Changes to an antibody Fv directed at a NIPSNAP domain-containing protein

Target, a NIPSNAP domain-containing protein from the Terrabacteria group: MYVIRRVYDVKPGSARKVASLMQQQGDAYTAAGQRSKVTIYFNGGTLPGDTNRVYMQWTDATIDSPYREGVPSVPEAAPFGAQMREHVISNRIEFFEMMIPEKMQAD

Starting antibody Fv: VH: QVQLVQSGAEVKKPGASVKVSCKGSGYTFVDFYIHWVRQAPGQRLEWIGEIGTEIGQTYYNQKFKGRVTLTVDISASTAYMELSSLRSEDTAVYYCARSDNFFPPAPYFDVWGQGTLVTVSS VL: DVVMTQSPLSLPVTPGEPASISCRSSQSLPPFVGRSGLNWYLQKPGQSPQLLIYGASNRASGVPDRFSGSGSGTDFTLKISRVEAEDVGVYYCMQSLEKPYTFGQGTKVEIK

Predicted structure:
Amino acid sequence: MYVIRRVYDVKPGSARKVASLMQQQGDAYTAAGQRSKVTIYFNGGTLPGDTNRVYMQWTDATIDSPYREGVPSVPEAAPFGAQMREHVISNRIEFFEMMIPEKMQAD
Amino acid sequence: QVQLVQSGAEVKKPGASVKVSCKGSGYTFVDFYIHWVRQAPGQRLEWIGEIGTEIGQTYYNQKFKGRVTLTVDISASTAYMELSSLRSEDTAVYYCARSDNFFPPAPYFDVWGQGTLVTVSS
Amino acid sequence: DVVMTQSPLSLPVTPGEPASISCRSSQSLPPFVGRSGLNWYLQKPGQSPQLLIYGASNRASGVPDRFSGSGSGTDFTLKISRVEAEDVGVYYCMQSLEKPYTFGQGTKVEIK
């Protein structure tokens, strides 16, 4: 089981706007069956931690591209991506292993 | 149908520049990186660099840094490669290819353009 | 830079017979998320390269099952179980673990 996280660094003052657009984008992806339910969260400068960041996170049993052949295109998501772009400084994707009983190390 | 269509062949003199275009169609352009690869006659394929199409971030093979510039025009779904200070050794077929921006440092090139012959001669 | 070395460089084959191409990297290509940064391409005569295998062993969409890839670390192999006339061309391995991405010399497969 993996955790997949897309991370956007955004211009100051735009985190809530980008997060709102990203929620709509993520919902369109999930509704089309392209990926599992997404969780959107952000720090716009009102909390300790790395500010001006927006995150999209989901889980999967495997790591396969949602853009591979045989996965439906999601044109309904495109307007949200286009609107986010003017506010985005950079982005990256991160992969994590979920801690599960099979991964426990014995003493 | 997913495809990358490149601009036509170019003949250039030494010292000139060339700009090759690569238009993507049949897919969401900003979801894929564009890479540039060249093949001189009788030589192996050589990776030139890449550009992330969403925000235009670039990485160049050090061999070409200072002479190559990669750009995108998202509204036209088109990537460009400009190579300056051309030499006869730059005579090659130049390909564009895409990779999925979901797979970070181990990309593979699933779609290639048809290639653009650039000939540099006196 | 990671150096990719293919063997053989020329491979004359008889249709219906198996073929095997070796690719060796100058440094280990450990799996990233179960996928090695090792890919195989075919360039048919007069065409651009086309993807055959990604992540050392995964067939690209539309690639016949007579093509298979294997290997890990520094040693990788592309096998064609029964060569067909349409399989002629130059086969390239590519590493994409470390920039600059680098290709092997190519293996020219041709009919005897």

The site combined a target loop, running from Ile63 to Glu69, with strand residues including Arg6, Asn91, Ile93 and Phe95, and with Arg85 on a helix. In the starting design, CDR-H3 lay against both loop and strands, CDR-H1 met Tyr67, CDR-H2 reached Ser90 and Asn91, and the light chain touched the loop at Ile63, Asp64 and Glu69.

All structures and binding outcomes here were computed predictions, and none was measured in an experiment. Antibody residues are marked heavy-chain or light-chain and numbered sequentially along each chain, not by an antibody numbering scheme. Each design was made from, and compared with, the best one so far, called the working design.

Design 1. Heavy-chain Ile55Pro was predicted to bind worse. The isoleucine, in CDR-H2, had rested against target Ser90, and with proline the antibody could no longer be placed reliably on the target. Proline restricts the backbone and lacks an amide hydrogen, so it may have distorted the loop that also carried the hydrogen bond from heavy-chain Glu54 to target Asn91. The starting sequence remained the working design.

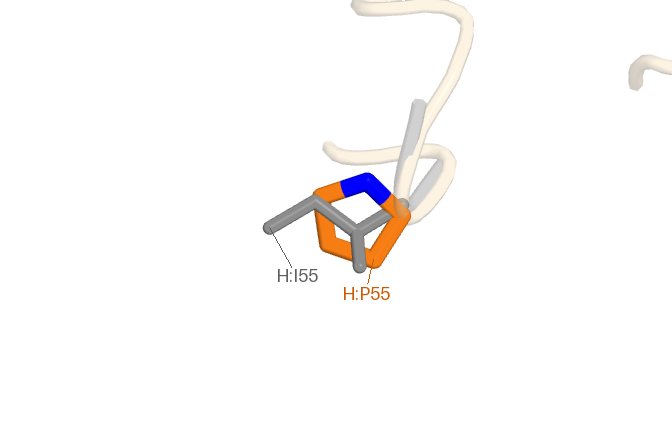
Heavy-chain Ile55Pro, with the old antibody laid onto the new pose, the old side chain gray and the new one orange; target residues, blue in the close-ups, were here too distant to be drawn. Dashes in these pictures mark polar contacts in a single prediction; the text goes by what most predictions agree on, which may be fewer bonds.

Design 2. With heavy-chain Asp100Tyr, the antibody was expected to bind the target less readily. This CDR-H3 aspartate had formed a hydrogen bond to target Ser65 and lain against target Tyr67. The variant had no dependable binding geometry, but a plausible reading was that a large ring could not fit where a short carboxylate had reached the serine. The aspartate was kept.

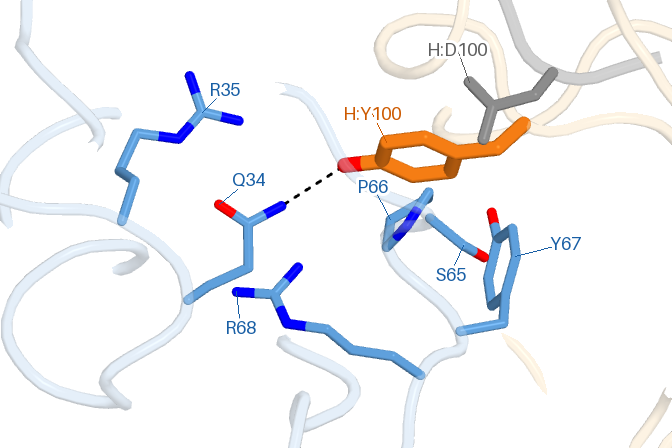
Heavy-chain Asp100Tyr, shown with target Gln34, Arg35, Ser65, Pro66, Tyr67 and Arg68.

Design 3. The change was heavy-chain Asp100His, and the computed verdict was destabilizing for binding. Histidine is smaller than tyrosine and can form hydrogen bonds, yet the aspartate's contacts with target Ser65 and Tyr67 again gave way to an uncertain placement. Polarity alone therefore seemed insufficient, and the position probably needed the aspartate's compact shape, its charge, or both. The working design stayed as it was.

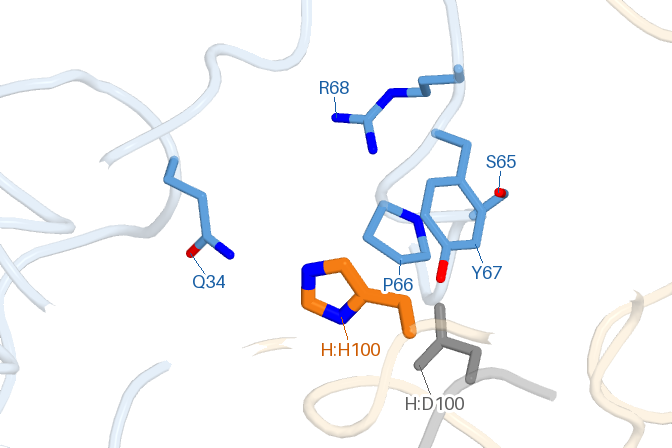
Heavy-chain Asp100His, shown with target Gln34, Ser65, Pro66, Tyr67 and Arg68.

Design 4. Heavy-chain Asp31Glu, placed in the working design, seemed inconsequential for predicted binding. This CDR-H1 residue leaned on target Tyr67 both before and after, while a separate contact between heavy-chain framework Ile74 and target Arg85 disappeared. Adding a methylene group while keeping the negative charge apparently offered the target nothing new, and the change was not carried forward.

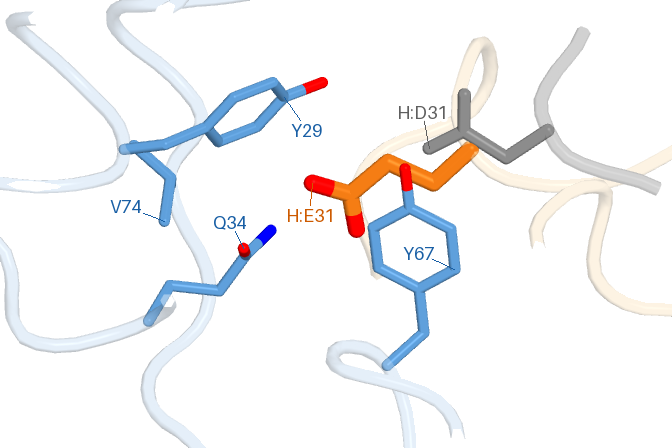
Heavy-chain Asp31Glu, shown with target Tyr29, Gln34, Tyr67 and Val74.

Design 5. Heavy-chain Phe102Met had an unfavorable effect on modelled binding. The CDR-H3 phenylalanine had nestled among target Ile4, Trp58, Ile93, Phe95 and the loop from Ile63 to Tyr67. With methionine, no trustworthy arrangement of the complex emerged. Methionine is also hydrophobic, but it is flexible and lacks a flat ring, which suggested that a greasy side chain was not enough to suit this spot. The change was dropped.

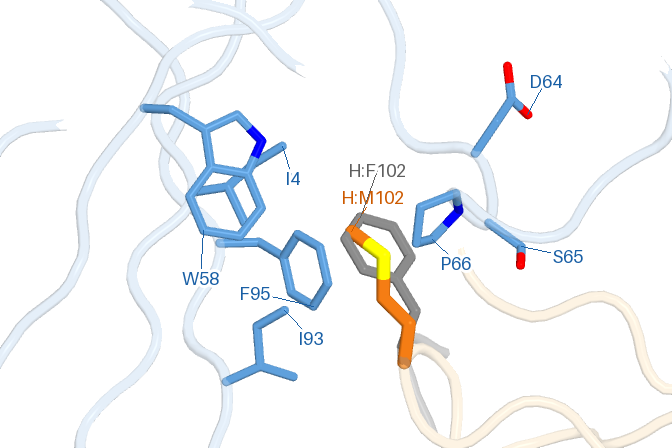
Heavy-chain Phe102Met, shown with target Ile4, Trp58, Asp64, Ser65, Pro66, Ile93 and Phe95.

Design 6. For heavy-chain Phe102Gln/light-chain Arg35Leu, the prediction was worse binding. Glutamine put a polar amide in the ring's largely hydrophobic surroundings. Leucine, in CDR-L1, removed the group that had formed a salt bridge with target Asp64 and a hydrogen bond to the backbone of target Ile63. The resulting complex was too uncertain to show new contacts, and either change could have been responsible. Neither was kept.

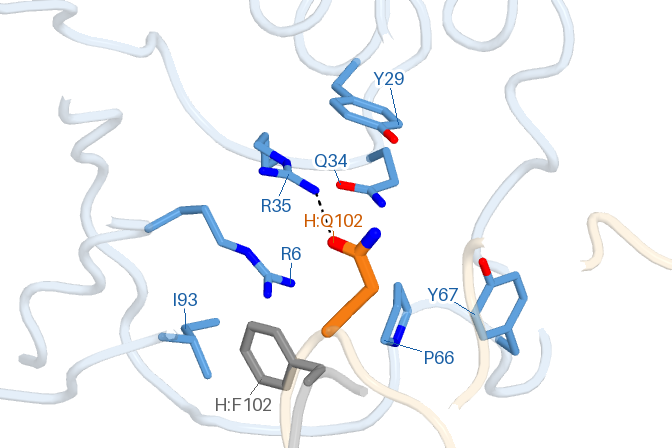
Heavy-chain Phe102Gln, shown with target Arg6, Tyr29, Gln34, Arg35, Pro66, Tyr67 and Ile93.

Design 7. Carrying heavy-chain Asn101Asp/light-chain Val33Ile, the antibody was predicted to bind the target more readily. In CDR-H3, the asparagine's hydrogen bond to target Arg6 became a salt bridge, since aspartate offers nearly the same shape with a negative charge. In CDR-L1, the slightly larger isoleucine kept the valine's contact with target Ile63 and also reached target Phe95. Both changes made chemical sense, but their contributions could not be separated. Together they entered the working design.

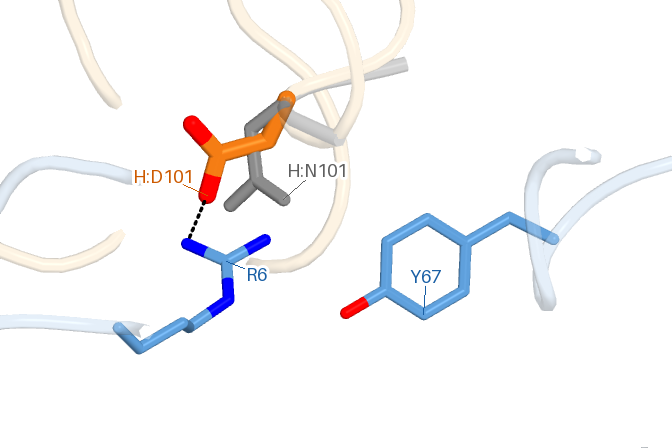
Heavy-chain Asn101Asp, shown with target Arg6 and Tyr67.

Design 8. The change was light-chain Phe32Asn, and the verdict was neutral for predicted binding. Neither residue at this CDR-L1 position held a lasting contact with the target, which probably explained why so different a side chain mattered so little. Elsewhere, heavy-chain Asp100 lost its contact with target Tyr67 at no evident cost. The working design retained the phenylalanine.

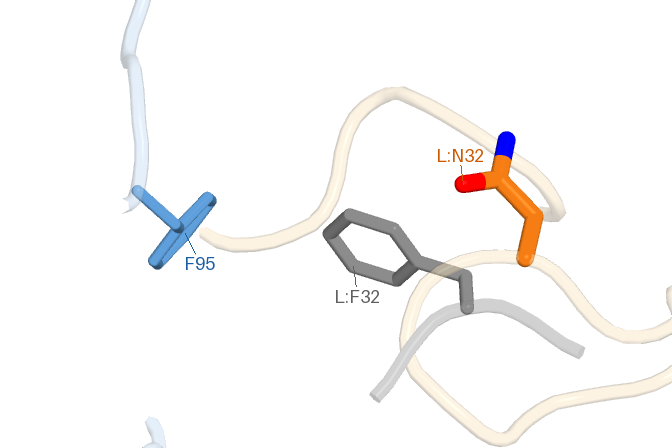
Light-chain Phe32Asn, shown with target Phe95.

Design 9. In the working design, heavy-chain Phe102His appeared strongly unfavorable to computed binding. The phenylalanine had been surrounded by target Ile4, Trp58, Ile93, Phe95 and the loop from Asp64 to Tyr67, whereas the histidine variant found no convincing placement. Histidine keeps a flat ring, but its nitrogens need hydrogen-bond partners that this mostly nonpolar patch may not have supplied. The change was discarded.

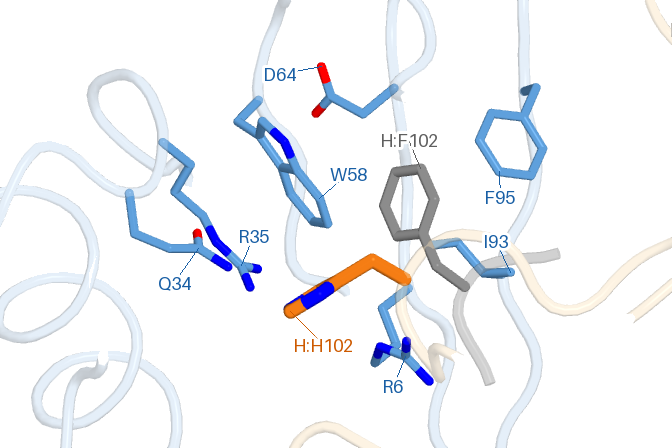
Heavy-chain Phe102His, shown with target Arg6, Gln34, Arg35, Trp58, Asp64, Ile93 and Phe95.

Design 10. Heavy-chain Phe102Gly had a favorable effect on predicted binding. In place of the ring's broad packing, glycine only grazed target Ser65, Pro66, Tyr67, Ile93 and Phe95. Heavy-chain Phe103 also lost touch with target Asp64, and light-chain Ile33 with target Phe95, so the contacts did not explain the gain. Perhaps any sizeable side chain crowded this position, a cost that phenylalanine repaid through packing better than methionine, glutamine or histidine could, while glycine let CDR-H3 relax. Glycine joined the working design.

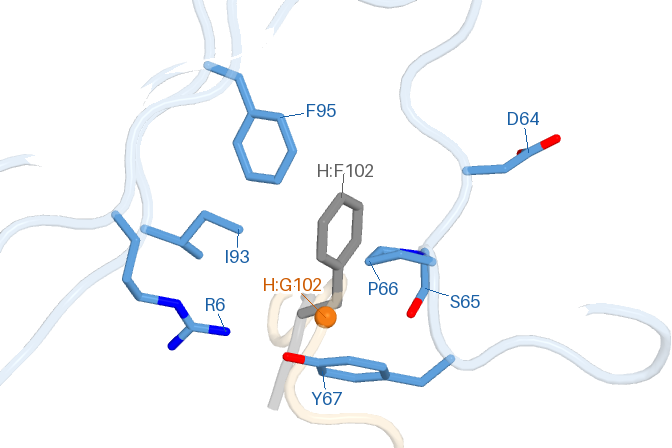
Heavy-chain Phe102Gly, shown with target Arg6, Asp64, Ser65, Pro66, Tyr67, Ile93 and Phe95.

Design 11. Heavy-chain Phe32Trp was predicted to bind far worse. This CDR-H1 phenylalanine had sat against target Tyr67, and with tryptophan the antibody's position on the target became uncertain. Although both residues are aromatic, the larger indole may have crowded the tyrosine or disturbed the neighboring antibody loops. The phenylalanine stayed.

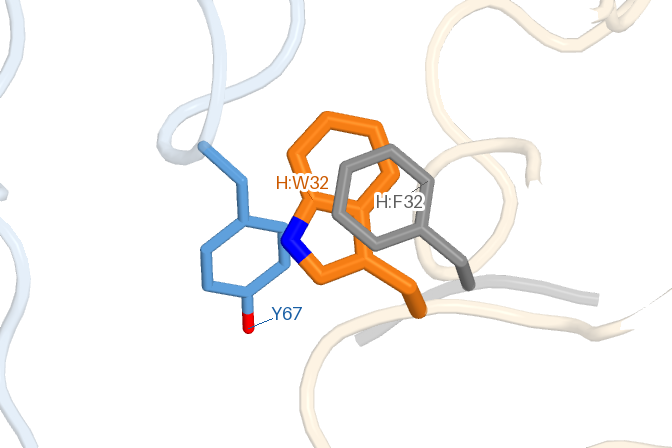
Heavy-chain Phe32Trp, shown with target Tyr67.

Design 12. With heavy-chain Pro105Phe, the modelled antibody bound the target more readily. The CDR-H3 proline had made no persistent contact, whereas the new ring settled against target Phe95. Aromatic packing on this hydrophobic strand surface was a likely source of the gain, although lifting proline's backbone restraint could also have helped. The change was carried into the working design.

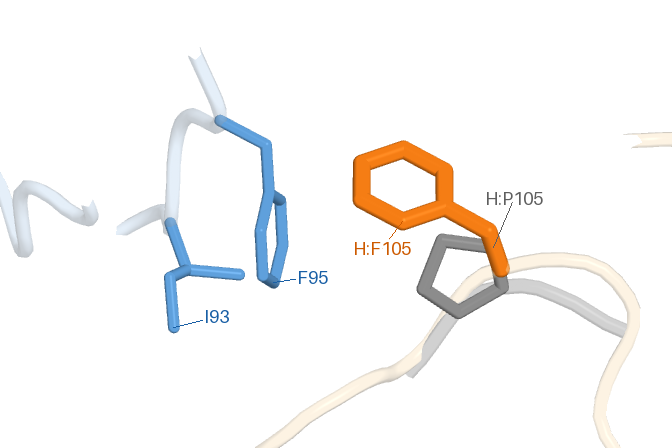
Heavy-chain Pro105Phe, shown with target Ile93 and Phe95.

Design 13. The change was heavy-chain Asp100Phe, and the computed verdict was strongly destabilizing for binding. The aspartate had still been hydrogen-bonded to target Ser65, something a phenylalanine side chain cannot do, and the variant gave no reliable complex. Taken with tyrosine and histidine, this suggested that bulky rings were a poor match for the spot, whether polar or not. The aspartate was again retained.

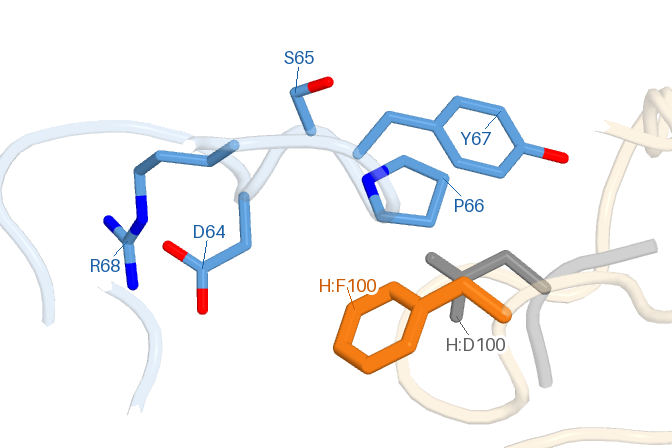
Heavy-chain Asp100Phe, shown with target Asp64, Ser65, Pro66, Tyr67 and Arg68.

Design 14. Heavy-chain Asp31His, placed in the working design, seemed favorable to predicted binding. Histidine preserved the contact with target Tyr67 and added a hydrogen bond to target Tyr29. A polar ring plausibly suited these tyrosines because it could lie against one while bonding to the other, whereas glutamate had earlier only kept the existing contact. Histidine became part of the working design.

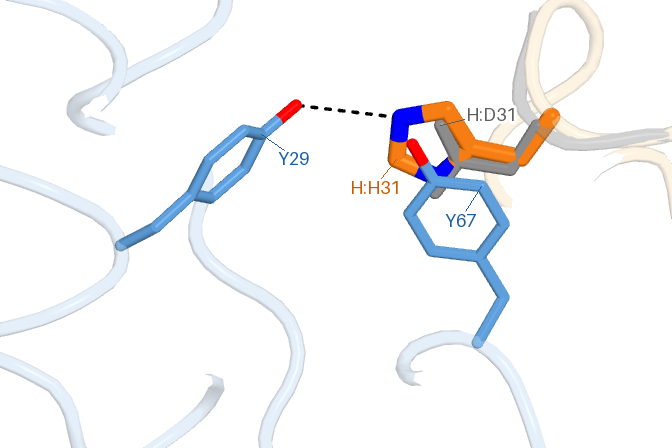
Heavy-chain Asp31His, shown with target Tyr29 and Tyr67.

Design 15. Heavy-chain His31Arg/Phe105Ile had a strongly unfavorable effect on modelled binding. Arginine kept the histidine's contacts with target Tyr29 and Tyr67 and even added a hydrogen bond to the latter. Isoleucine touched only target Phe95, whereas the phenylalanine had by then covered target Ile93 as well. Reduced hydrophobic packing or the cost of ordering a long, charged arginine might have outweighed the extra bond, but neither change was tested alone. Both were set aside.

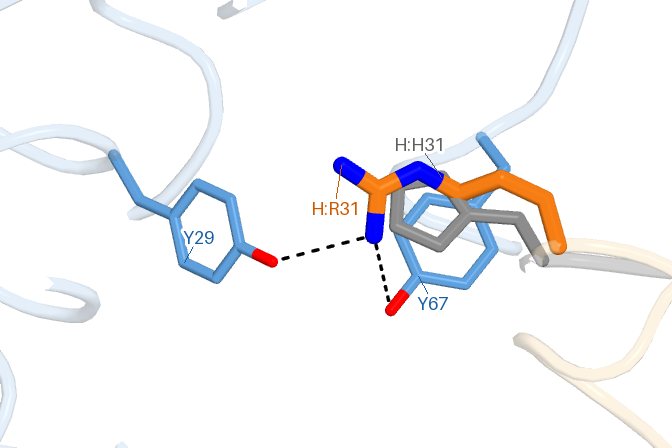
Heavy-chain His31Arg, shown with target Tyr29 and Tyr67.

The best overall was design 14, which carried heavy-chain Asp31His/Asn101Asp/Phe102Gly/Pro105Phe and light-chain Val33Ile. It was predicted to bind far better than the start, and its interface was modelled with confidence.

Its sequence: VH: QVQLVQSGAEVKKPGASVKVSCKGSGYTFVHFYIHWVRQAPGQRLEWIGEIGTEIGQTYYNQKFKGRVTLTVDISASTAYMELSSLRSEDTAVYYCARSDDGFPFAPYFDVWGQGTLVTVSS VL: DVVMTQSPLSLPVTPGEPASISCRSSQSLPPFIGRSGLNWYLQKPGQSPQLLIYGASNRASGVPDRFSGSGSGTDFTLKISRVEAEDVGVYYCMQSLEKPYTFGQGTKVEIK

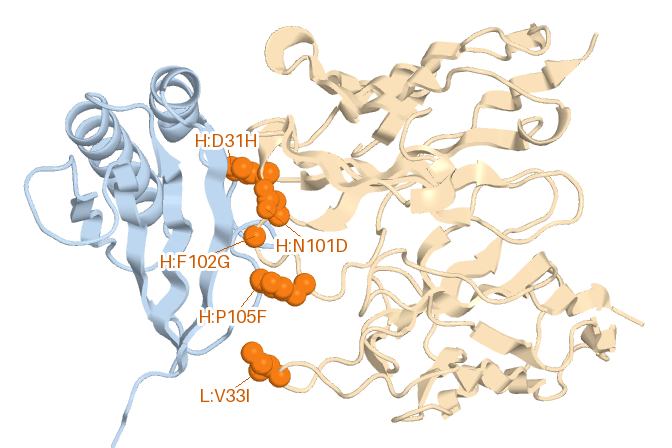
The whole final complex, with the target pale blue, the antibody pale orange and the side chains that differ from the start as orange spheres.

Against this target, the predictions favored a CDR-H3 with a short acidic stretch followed by a hydrophobic one. Heavy-chain Asp100 bonded to target Ser65, and heavy-chain Asp101, introduced only alongside light-chain Ile33, paired with target Arg6. Glycine was the preferred residue among those tried at heavy-chain position 102, and beyond it heavy-chain Phe103, Pro104 and Phe105 together covered target Ile63, Ile93 and Phe95. In CDR-H1, the predictions favored a hydrogen-bonding ring, heavy-chain His31, facing target Tyr29 and Tyr67.

Around that core, light-chain Ile33, Arg35 and Ser61 met target Ile63, Asp64 and Glu69 with hydrophobic, positive and hydrogen-bonding side chains respectively. Heavy-chain Glu54 and Gln57 bonded to target Asn91, while heavy-chain Ile55 and Ile74 rested on target Val88 and Arg85. Most of these outer contacts were never tested individually.

The predictions disfavored rings at heavy-chain position 100, methionine or histidine at 102, proline at 55 and tryptophan at 32. They also disfavored heavy-chain Phe102Gln/light-chain Arg35Leu and heavy-chain His31Arg/Phe105Ile, each judged only as a pair. Overall, they favored side chains matched in size and chemistry to their part of the site, and more contact did not always mean better predicted binding.